# Fitting a nanobody to a Bacillales stress responsive protein

A methionine stands out from one helix of our target, a stress responsive protein from Bacillales. Its side chain is flexible and oily, and the starting nanobody surrounds it with aromatic rings and small hydrophobic groups.

The target sequence is: MNTSNIKHMVVFKLHGGKNNANAEQFLKISEEELTTIPGVEQFEVLRQVSAKADYDYGFSMVFANQAAYEAYNNHPVHTQYVAERWMKEVSSFQEIDFQIFE

The starting nanobody is: QLQLVETGGGLVKPGGSLRLSCVVSGFKITNSVMAWVRQAPGKELEWVSSIVPSEDLKYYEDSVKGRFTISTDNAKNTLYLQMSSLKPEDTAVYYCARFSSSGSEPGEFHWGQGTQVTVSS

Here is the predicted structure of the unmutated complex.
């Protein structure tokens, strides 16, 4: 990962928290759909292991630069995913974007 | 500052209709995924419908398909929900919500104060 790469992370809860019976399906479908979008690299589905955090799950992915990130964000697959799945299933979230410091 | 103001709720008999409105300021709805969500007494927030105004794409929760219609007036920066064939189970506080999908905007849901819809015989 070079200094122009963006590590895009989102941490989130689903409705009903860790007791959500559909959590595995949501995570699987999210990975399947979002990884079809050009420019998505190193996609990871993450589970919370800290007792100090309020979010149960996460996604992380890498984009080559800001332009690649914006293309992902505006891609029809991403927009449809947000409107149909994310808004339905996610009760809270926070986006965290990093670049290499140096 | 973002504001979403819902209006149009009320008391209606089963089978009746209501039109909810959400007047938005502080951002353009054409730059967002917009939604209606609802919360019945003692229940979690439930997604009802979404719209992508820039692409005129509309999505509905299964129990409201064919009864509810989401729409926008982009010139007035206003979101609507036309509800027909209302049932007692539609009783809830309805919220207008925005999801930001841009890296230059907050990545959180925003919603207004809500408007009460009560369907009772």
């Amino acid at each position: 990962m070079n200094t122009s790469n963006i590590k895009h992370m989102v941490v989130f809860k689903l409705h009903g928290g860790k007791n959500n019976a559909n959590a595995e399906q949501f995570l699987k479908i999210s990975e399947e759909e979002l990884t079809t979008i050009p420019g998505v690299e190193q996609f990871e589905v993450l589970r919370q292991v800290s007792a100090k955090a309020d979010y149960d799950y996460g996604f992380s992915m890498v984009f080559a630069n800001q332009a690649a990130y914006e293309a992902y964000n505006n891609h029809p697959v991403h927009t449809q995913y947000v409107a149909e799945r994310w808004m339905k299933e996610v009760s809270s979230f926070q986006e965290i974007d990093f670049q290499i410091f140096e | 500052q973002l504001q979403l103001v819902e209006t149009g709720g009320g008391l209606v008999k089963p089978g009746g209709s209501l039109r909810l409105s959400c007047v938005v300021s502080g951002f353009k709805i054409t730059n967002s995924v917009m939604a209606w969500v609802r919360q019945a007494p003692g229940k979690e927030l439930e997604w009802v419908s979404s719209i992508v105004p820039s692409e005129d794409l509309k999505y509905y929760e299964d129990s409201v398909k064919g009864r509810f219609t989401i729409s926008t007036d982009n010139a007035k920066n206003t979101l609507y929900l036309q509800m027909s064939s209302l049932k007692p189970e539609d009783t809830a506080v309805y919220y207008c919500a925005r999801f930001s999908s841009s890296g230059s905007e907050p990545g959180e849901f925003h919603w207004g104060q809500g408007t009460q819809v009560t369907v009772s015989s």

Every structure and binding outcome here is a computer prediction, and none comes from an experiment. Residues are numbered sequentially along each chain, not by an antibody scheme.

That methionine is target M87, and it meets binder V33 and A35 in CDR1, W47 in the framework, and F99 and F109 in CDR3. The binder's CDR2 lies along target T79, Q80, A83 and E84. Each candidate is made from the best design so far, the incumbent, and compared with it.

## F to M at position 99

Binder F99 rests against target V82, W86, M87 and F93. With methionine in its place, is the binder predicted to attach better than before?

No, about as before, so the starting design stays. The nanobody takes a different pose, in which M99 touches target T79, V82, A83 and M87. The flexible chain may make up along the helix for what it loses at the target's aromatic residues.

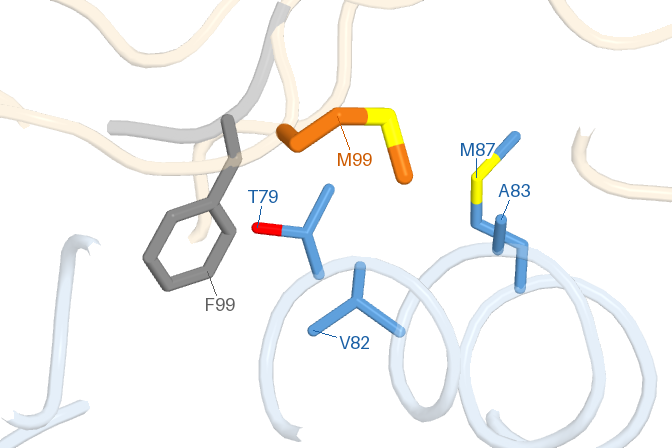
F to M at position 99, with the old binder laid onto the new pose, the old side chain gray, the new one orange, and target T79, V82, A83 and M87 blue. Here and below, any dashes link polar atoms that lie close in one sampled model; only those that persist from model to model count as bonds in the text.

## G to T at position 103

G103, in the binder's CDR3, only grazes target Y69 and N73. Is threonine predicted to strengthen or weaken binding?

It is predicted to strengthen it, and this candidate becomes the incumbent. T103 packs against target Y69, E70 and N73. Glycine has no side chain, so the gain probably comes from covering helix surface that the loop already passes.

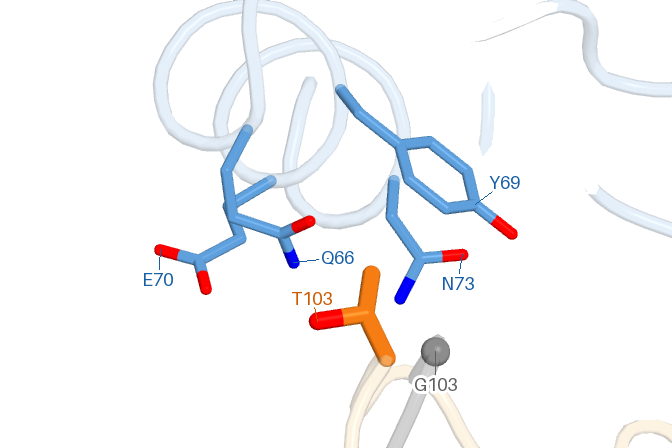
G to T at position 103, beside target Q66, Y69, E70 and N73.

## V to T at position 33 and Y to F at position 59

Binder V33 touches target V82, A83 and M87, while Y59 in CDR2 lies on target A83 and E84. Suppose you are deciding whether to order this double mutant: should you expect better or worse binding?

Far worse, by prediction, and no reliable complex emerges. Threonine brings a hydroxyl to an oily contact, and phenylalanine removes one near a charged residue. Either could be responsible.

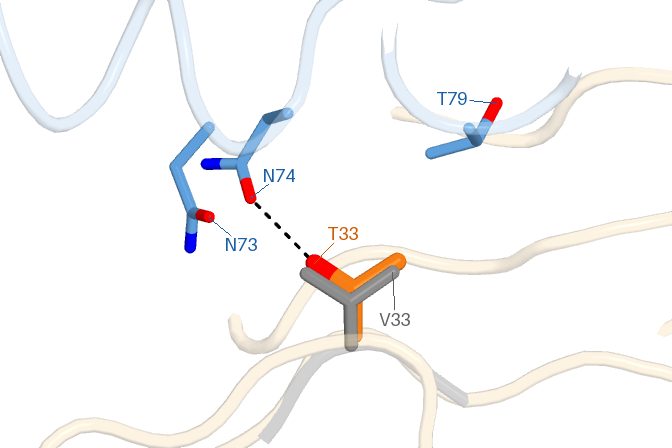
V to T at position 33, with the old binder laid onto the new pose near target N73, N74 and T79.

## A to L at position 35 and Y to R at position 59

Binder A35 touches target M87, and binder Y59 covers target A83 and E84. After both mutations, does the modelled binder attach better?

No, it attaches far less well in the model, and its placement is uncertain. Arginine could in principle pair with E84, while leucine may crowd M87, but their effects cannot be separated.

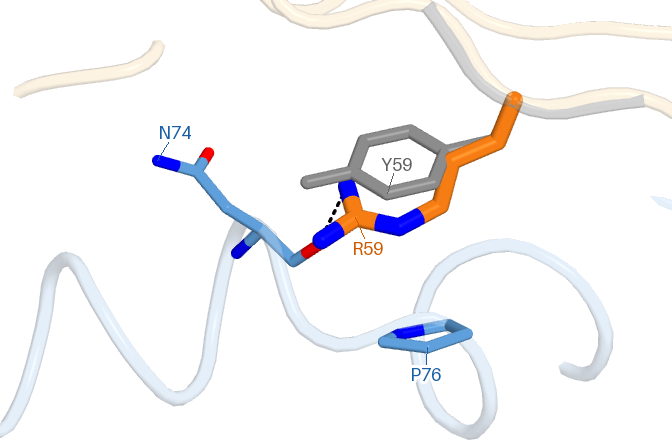
Y to R at position 59, with the old binder overlaid on the new pose near target N74 and P76.

## Y to D at position 59 and F to M at position 109

Binder Y59 meets target A83 and E84, and binder F109 nestles among target W86, M87, V90 and F93. Are aspartate and methionine predicted to strengthen or weaken binding?

They are predicted to weaken it greatly, leaving no trustworthy pose. Aspartate might repel E84, and methionine might fill the ring's space poorly. One or both could matter.

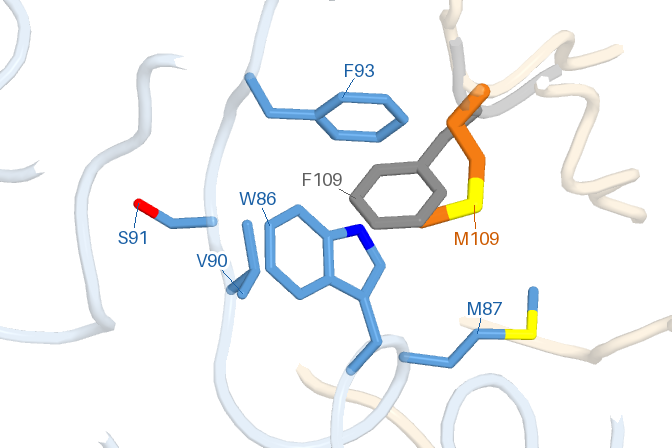
F to M at position 109, among target W86, M87, V90, S91 and F93.

## V to L at position 33

Binder V33 contacts target V82, A83 and M87. If you ordered the leucine version, would you expect it to bind better or worse than the incumbent?

Worse, as predicted binding drops. L33 keeps only the contact with V82. A larger side chain thus touches less of the target, which suggests that valine's compact shape matters along with its hydrophobicity.

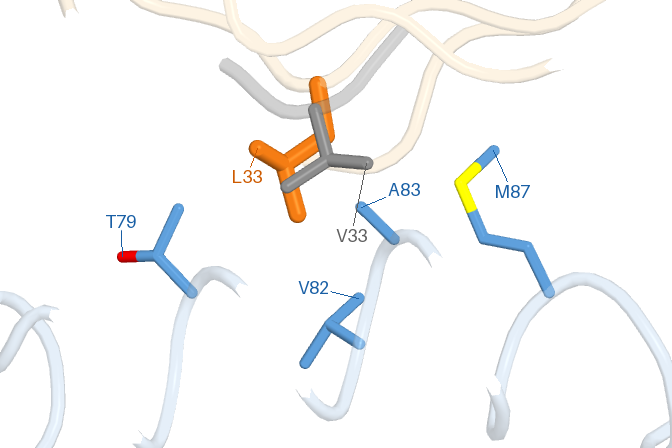
V to L at position 33, facing target T79, V82, A83 and M87.

## F to L at position 99

The ring of binder F99 lies against target V82, W86, M87 and F93. Would you say leucine makes the binder attach better?

No, it is predicted to attach less well. The pose changes, and L99 touches target T79, V82 and A83. Unlike methionine at this position, it loses M87, perhaps because a shorter, branched chain cannot adapt as freely.

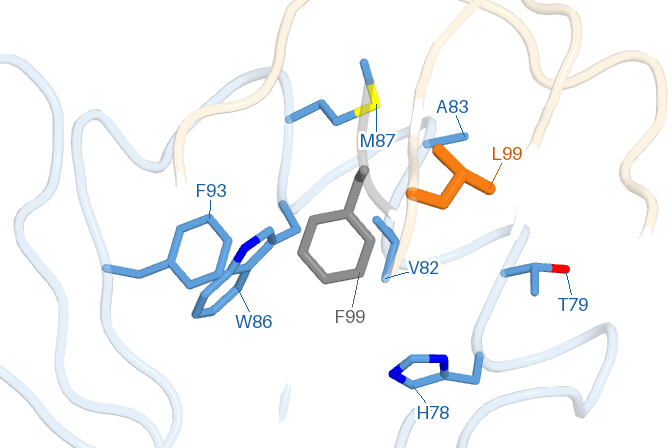
F to L at position 99, with target H78, T79, V82, A83, W86, M87 and F93.

## A to Y at position 97

Binder A97, at the base of CDR3, hardly reaches target M87. Is tyrosine predicted to strengthen or weaken binding?

It is predicted to weaken it severely, and the nanobody has no dependable placement. A light contact need not mean spare room: the large ring may collide with the binder's own neighbouring residues.

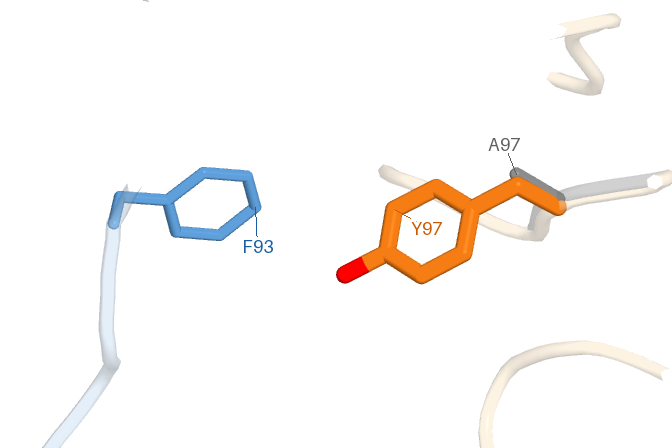
A to Y at position 97, with the old binder laid onto the new pose near target F93.

## S to Y at position 50

S50, in the binder's CDR2, sits against target A83 and hydrogen bonds to its backbone. Before ordering a tyrosine here, would you bet on better or worse binding?

Predicted binding is far worse, with no convincing pose. Both residues carry a hydroxyl, but tyrosine holds it much farther out, so it probably loses the bond and pushes against the helix.

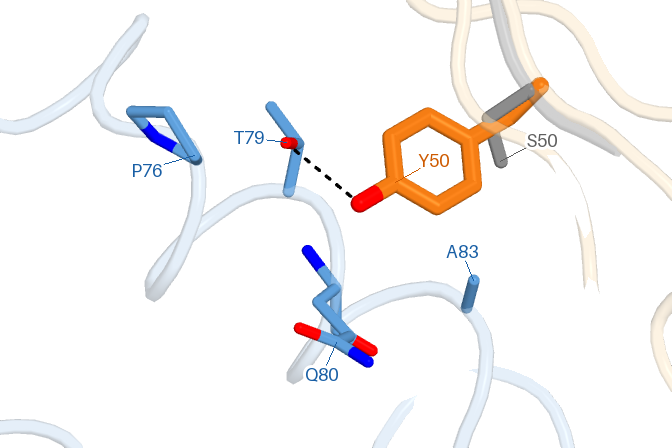
S to Y at position 50, with the old binder overlaid on the new pose near target P76, T79, Q80 and A83.

## F to L at position 109

Binder F109 fits against target W86, M87, V90 and F93. With leucine there, is the binder expected to attach better?

No, it is expected to attach far less well, and its contacts cannot be read with confidence. Leucine is still oily, so this patch seems to need the breadth and flatness of the ring too.

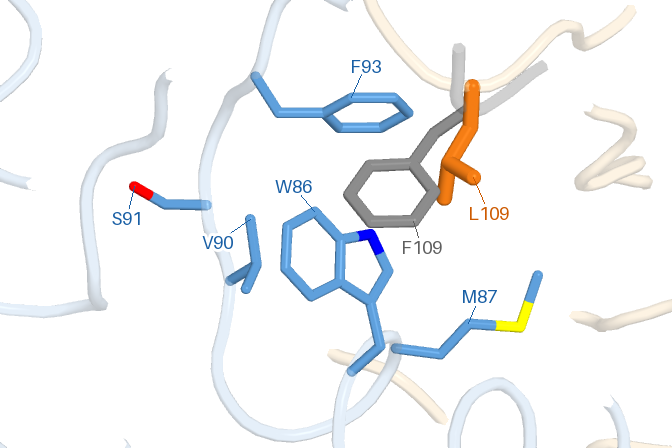
F to L at position 109, among target W86, M87, V90, S91 and F93.

## A to M at position 35 and S to Y at position 50

Binder A35 meets target M87, and binder S50 bonds to the backbone of target A83. Is enlarging both predicted to strengthen or weaken binding?

It is predicted to weaken it sharply, with no settled pose. Tyrosine at 50 does comparable harm alone, so this candidate says little about methionine at 35.

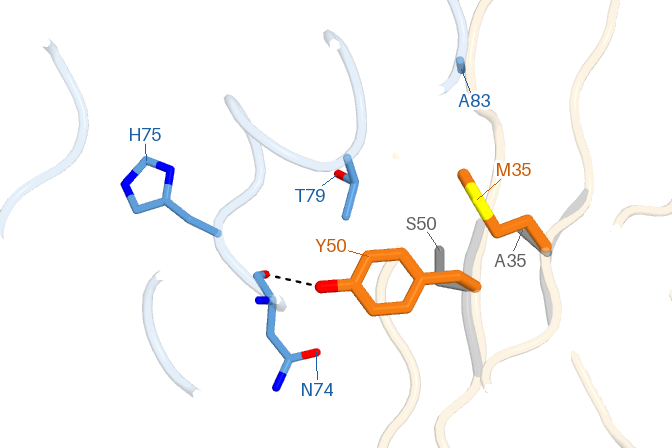
S to Y at position 50 and A to M at position 35, with the old binder laid onto the new pose near target N74, H75, T79 and A83.

## A to V at position 35

Binder A35 offers target M87 just a methyl group. Would a valine version be worth ordering over the incumbent?

No, computed binding is worse. V35 still touches M87, but binder F109 loses its contact with target W86. The added bulk apparently disturbs the packing next door, a reason always to look beyond the mutated residue.

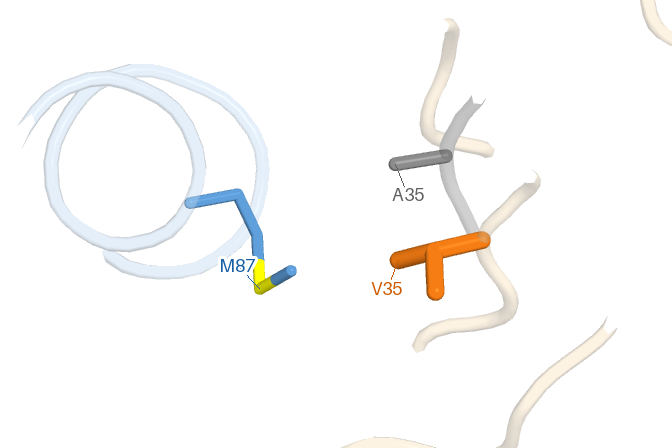
A to V at position 35, next to target M87.

## S to L at position 50

Binder S50 presses on target A83 and bonds to its backbone. Can you say whether leucine makes the binder attach better?

It is predicted to attach far less well, and no credible complex forms. Leucine, like tyrosine, is much larger than serine, and it cannot hydrogen bond through its side chain. Both results suggest a tight space suited to a small polar group.

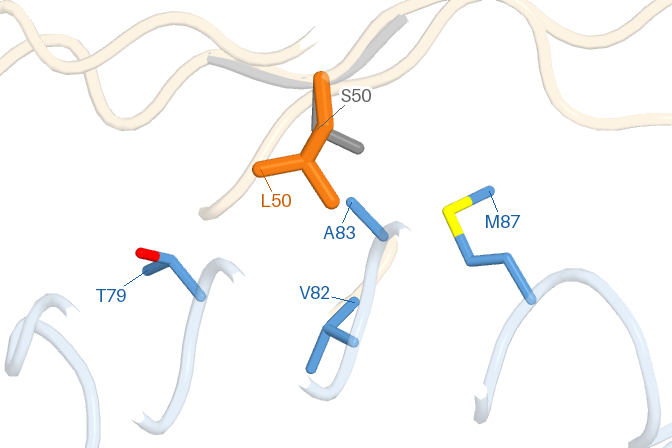
S to L at position 50, with the old binder overlaid on the new pose near target T79, V82, A83 and M87.

## S to V at position 50 and F to W at position 99

Binder S50 holds the backbone of target A83, while binder F99 contacts target V82, W86, M87 and F93. Is this pair of mutations predicted to strengthen or weaken binding?

It is predicted to weaken it greatly, leaving the pose in doubt. Valine lacks serine's hydroxyl, and tryptophan may overfill its site. Given the other results at position 50, we cannot pin the loss on tryptophan.

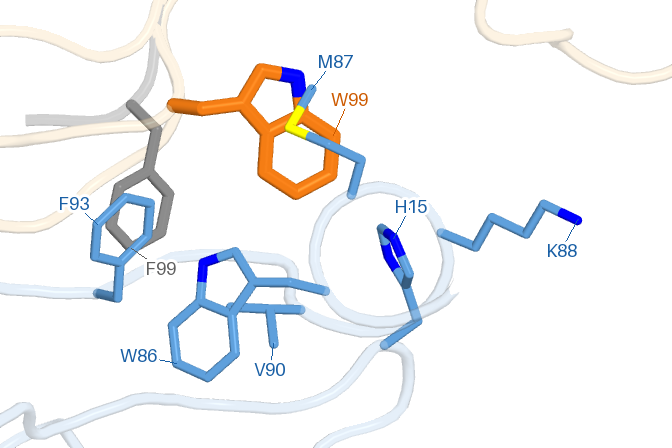
F to W at position 99, with the old binder laid onto the new pose near target H15, W86, M87, K88, V90 and F93.

## F to Y at position 99

Binder F99 packs with target V82, W86, M87 and F93. If you ordered tyrosine here, should it bind better or worse than the incumbent?

Better: predicted binding improves, and Y99 joins T103 in the incumbent. The ring keeps its partners, adds target H78, and hydrogen bonds to target E95. Binder G107 also gains a backbone-to-backbone hydrogen bond with E95, and binder F109 reaches target S91. The likely advantage is a polar link added without giving up hydrophobic packing.

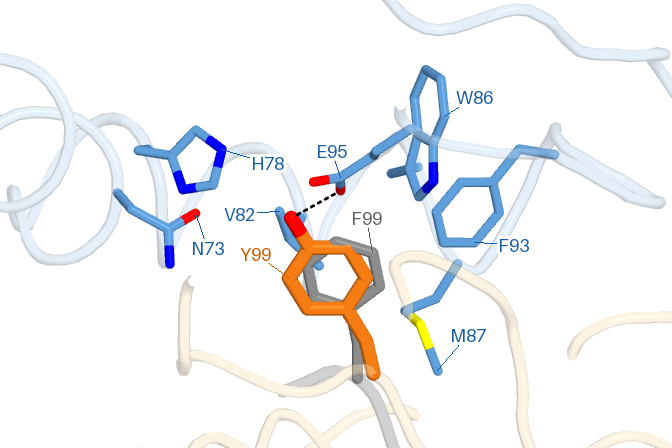
F to Y at position 99, with target N73, H78, V82, W86, M87, F93 and E95.

## T to N at position 103

In this incumbent, binder T103 hydrogen bonds to target Q66 and touches Y69, E70 and N73. Is the binder predicted to attach better with asparagine?

No, about as before, so threonine stays. N103 bonds to target Q66 and E70 but packs only against E70. Target E95 trades its bonds with binder Y99 and G107 for one with S101 and a different one with G107, and binder A35 leaves target M87. The gains and losses appear to cancel.

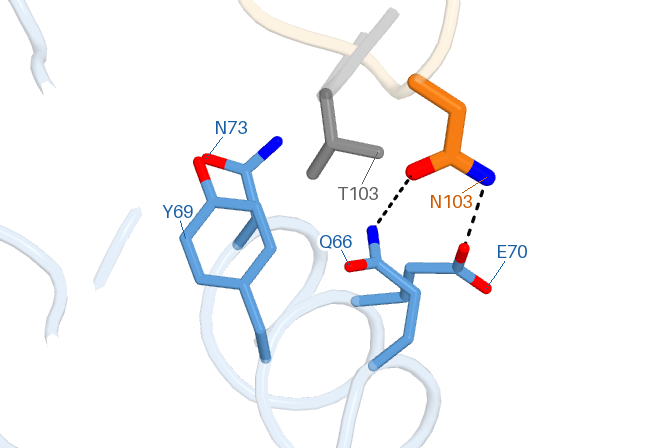
T to N at position 103, beside target Q66, Y69, E70 and N73.

## Y to K at position 59 and Y to A at position 99

Binder Y59 lies on target A83 and E84. Binder Y99 touches target H78, V82, W86, M87 and F93 and bonds to E95. Are lysine and alanine predicted to strengthen or weaken binding?

They are predicted to weaken it. K59 touches target Q80 and forms a salt bridge with E84, while A99 retains only M87. Binder V33, E44 and W47 gain contacts with target T79, H15 and E84, respectively. Losing the ring at 99 plausibly outweighs all this, though neither mutation is tested alone.

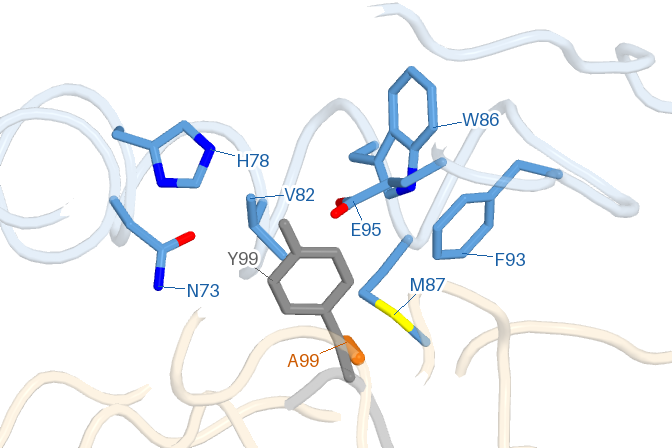
Y to A at position 99, with target N73, H78, V82, W86, M87, F93 and E95.

## S to L at position 101

S101, in the binder's CDR3, hydrogen bonds through its backbone to target N73. Would you order the leucine version expecting better binding, or pass on it expecting worse?

Predicted binding is better, and L101 is carried forward. The backbone bond survives, and the new side chain lies on target T79. Because that bond does not use serine's hydroxyl, leucine can probably add packing at little cost.

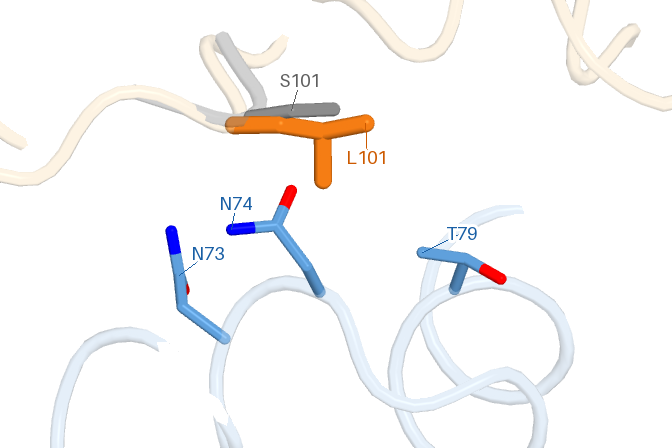
S to L at position 101, near target N73, N74 and T79.

## L to I at position 57 and S to D at position 102

Binder L57 in CDR2 rests on target Q80, and binder S102 in CDR3 just brushes target N73. After both mutations, does the modelled binder attach better?

Yes, it is predicted to attach better, and both mutations are kept. I57 still meets Q80, and D102 still only skims N73. Elsewhere, binder E55 gains a hydrogen bond to Q80, while binder V33 and T103 lose target M87 and E70, respectively. These contacts do not clearly explain the gain, and neither mutation can claim it alone.

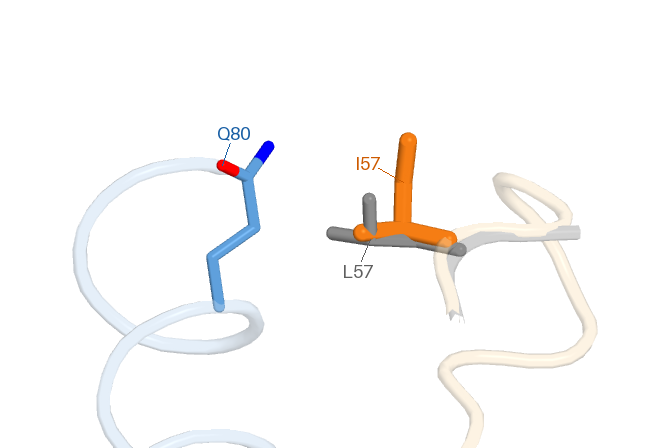
L to I at position 57, against target Q80.

## What this target wants from a binder

The best design overall carries L to I at position 57, F to Y at 99, S to L at 101, S to D at 102 and G to T at 103. It is predicted to bind far better than the start, with a confidently modelled interface.

Its sequence is: QLQLVETGGGLVKPGGSLRLSCVVSGFKITNSVMAWVRQAPGKELEWVSSIVPSEDIKYYEDSVKGRFTISTDNAKNTLYLQMSSLKPEDTAVYYCARYSLDTSEPGEFHWGQGTQVTVSS

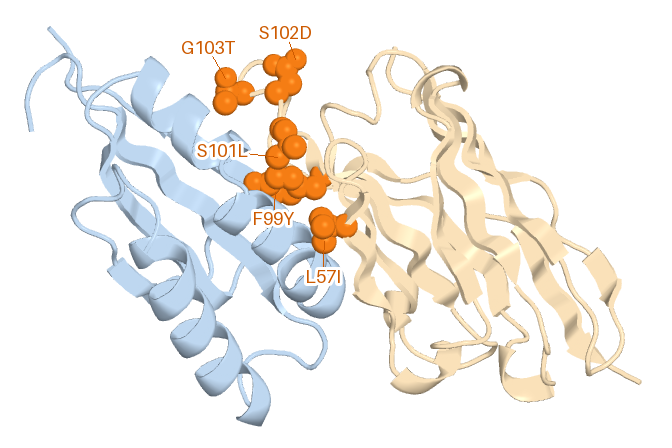
The whole final complex, with the target pale blue, the binder pale orange, and side chains that differ from the start as orange spheres.

The predictions favor aromatic rings against the hydrophobic patch around target W86, M87 and F93. Phenylalanine suits binder position 109, and tyrosine does best at 99, where it also reaches target E95. Methionine at 99 roughly matches phenylalanine in another pose, but leucine is unfavorable at both positions.

Close to target V82, A83 and M87, they favor small binder residues: valine at 33, alanine at 35 and 97, and a hydrogen-bonding serine at 50. Added bulk at these positions is the main thing to avoid. Binder W47 and Y59 flank this core, though neither is varied alone.

At the rim, the predictions favor modest additions to the binder, such as threonine or asparagine at 103 near target Q66 and leucine at 101 on target T79. Isoleucine at 57 and aspartate at 102 are supported only as a pair. The favored binder keeps the close fit around M87 and extends its packing and hydrogen bonds outward from there.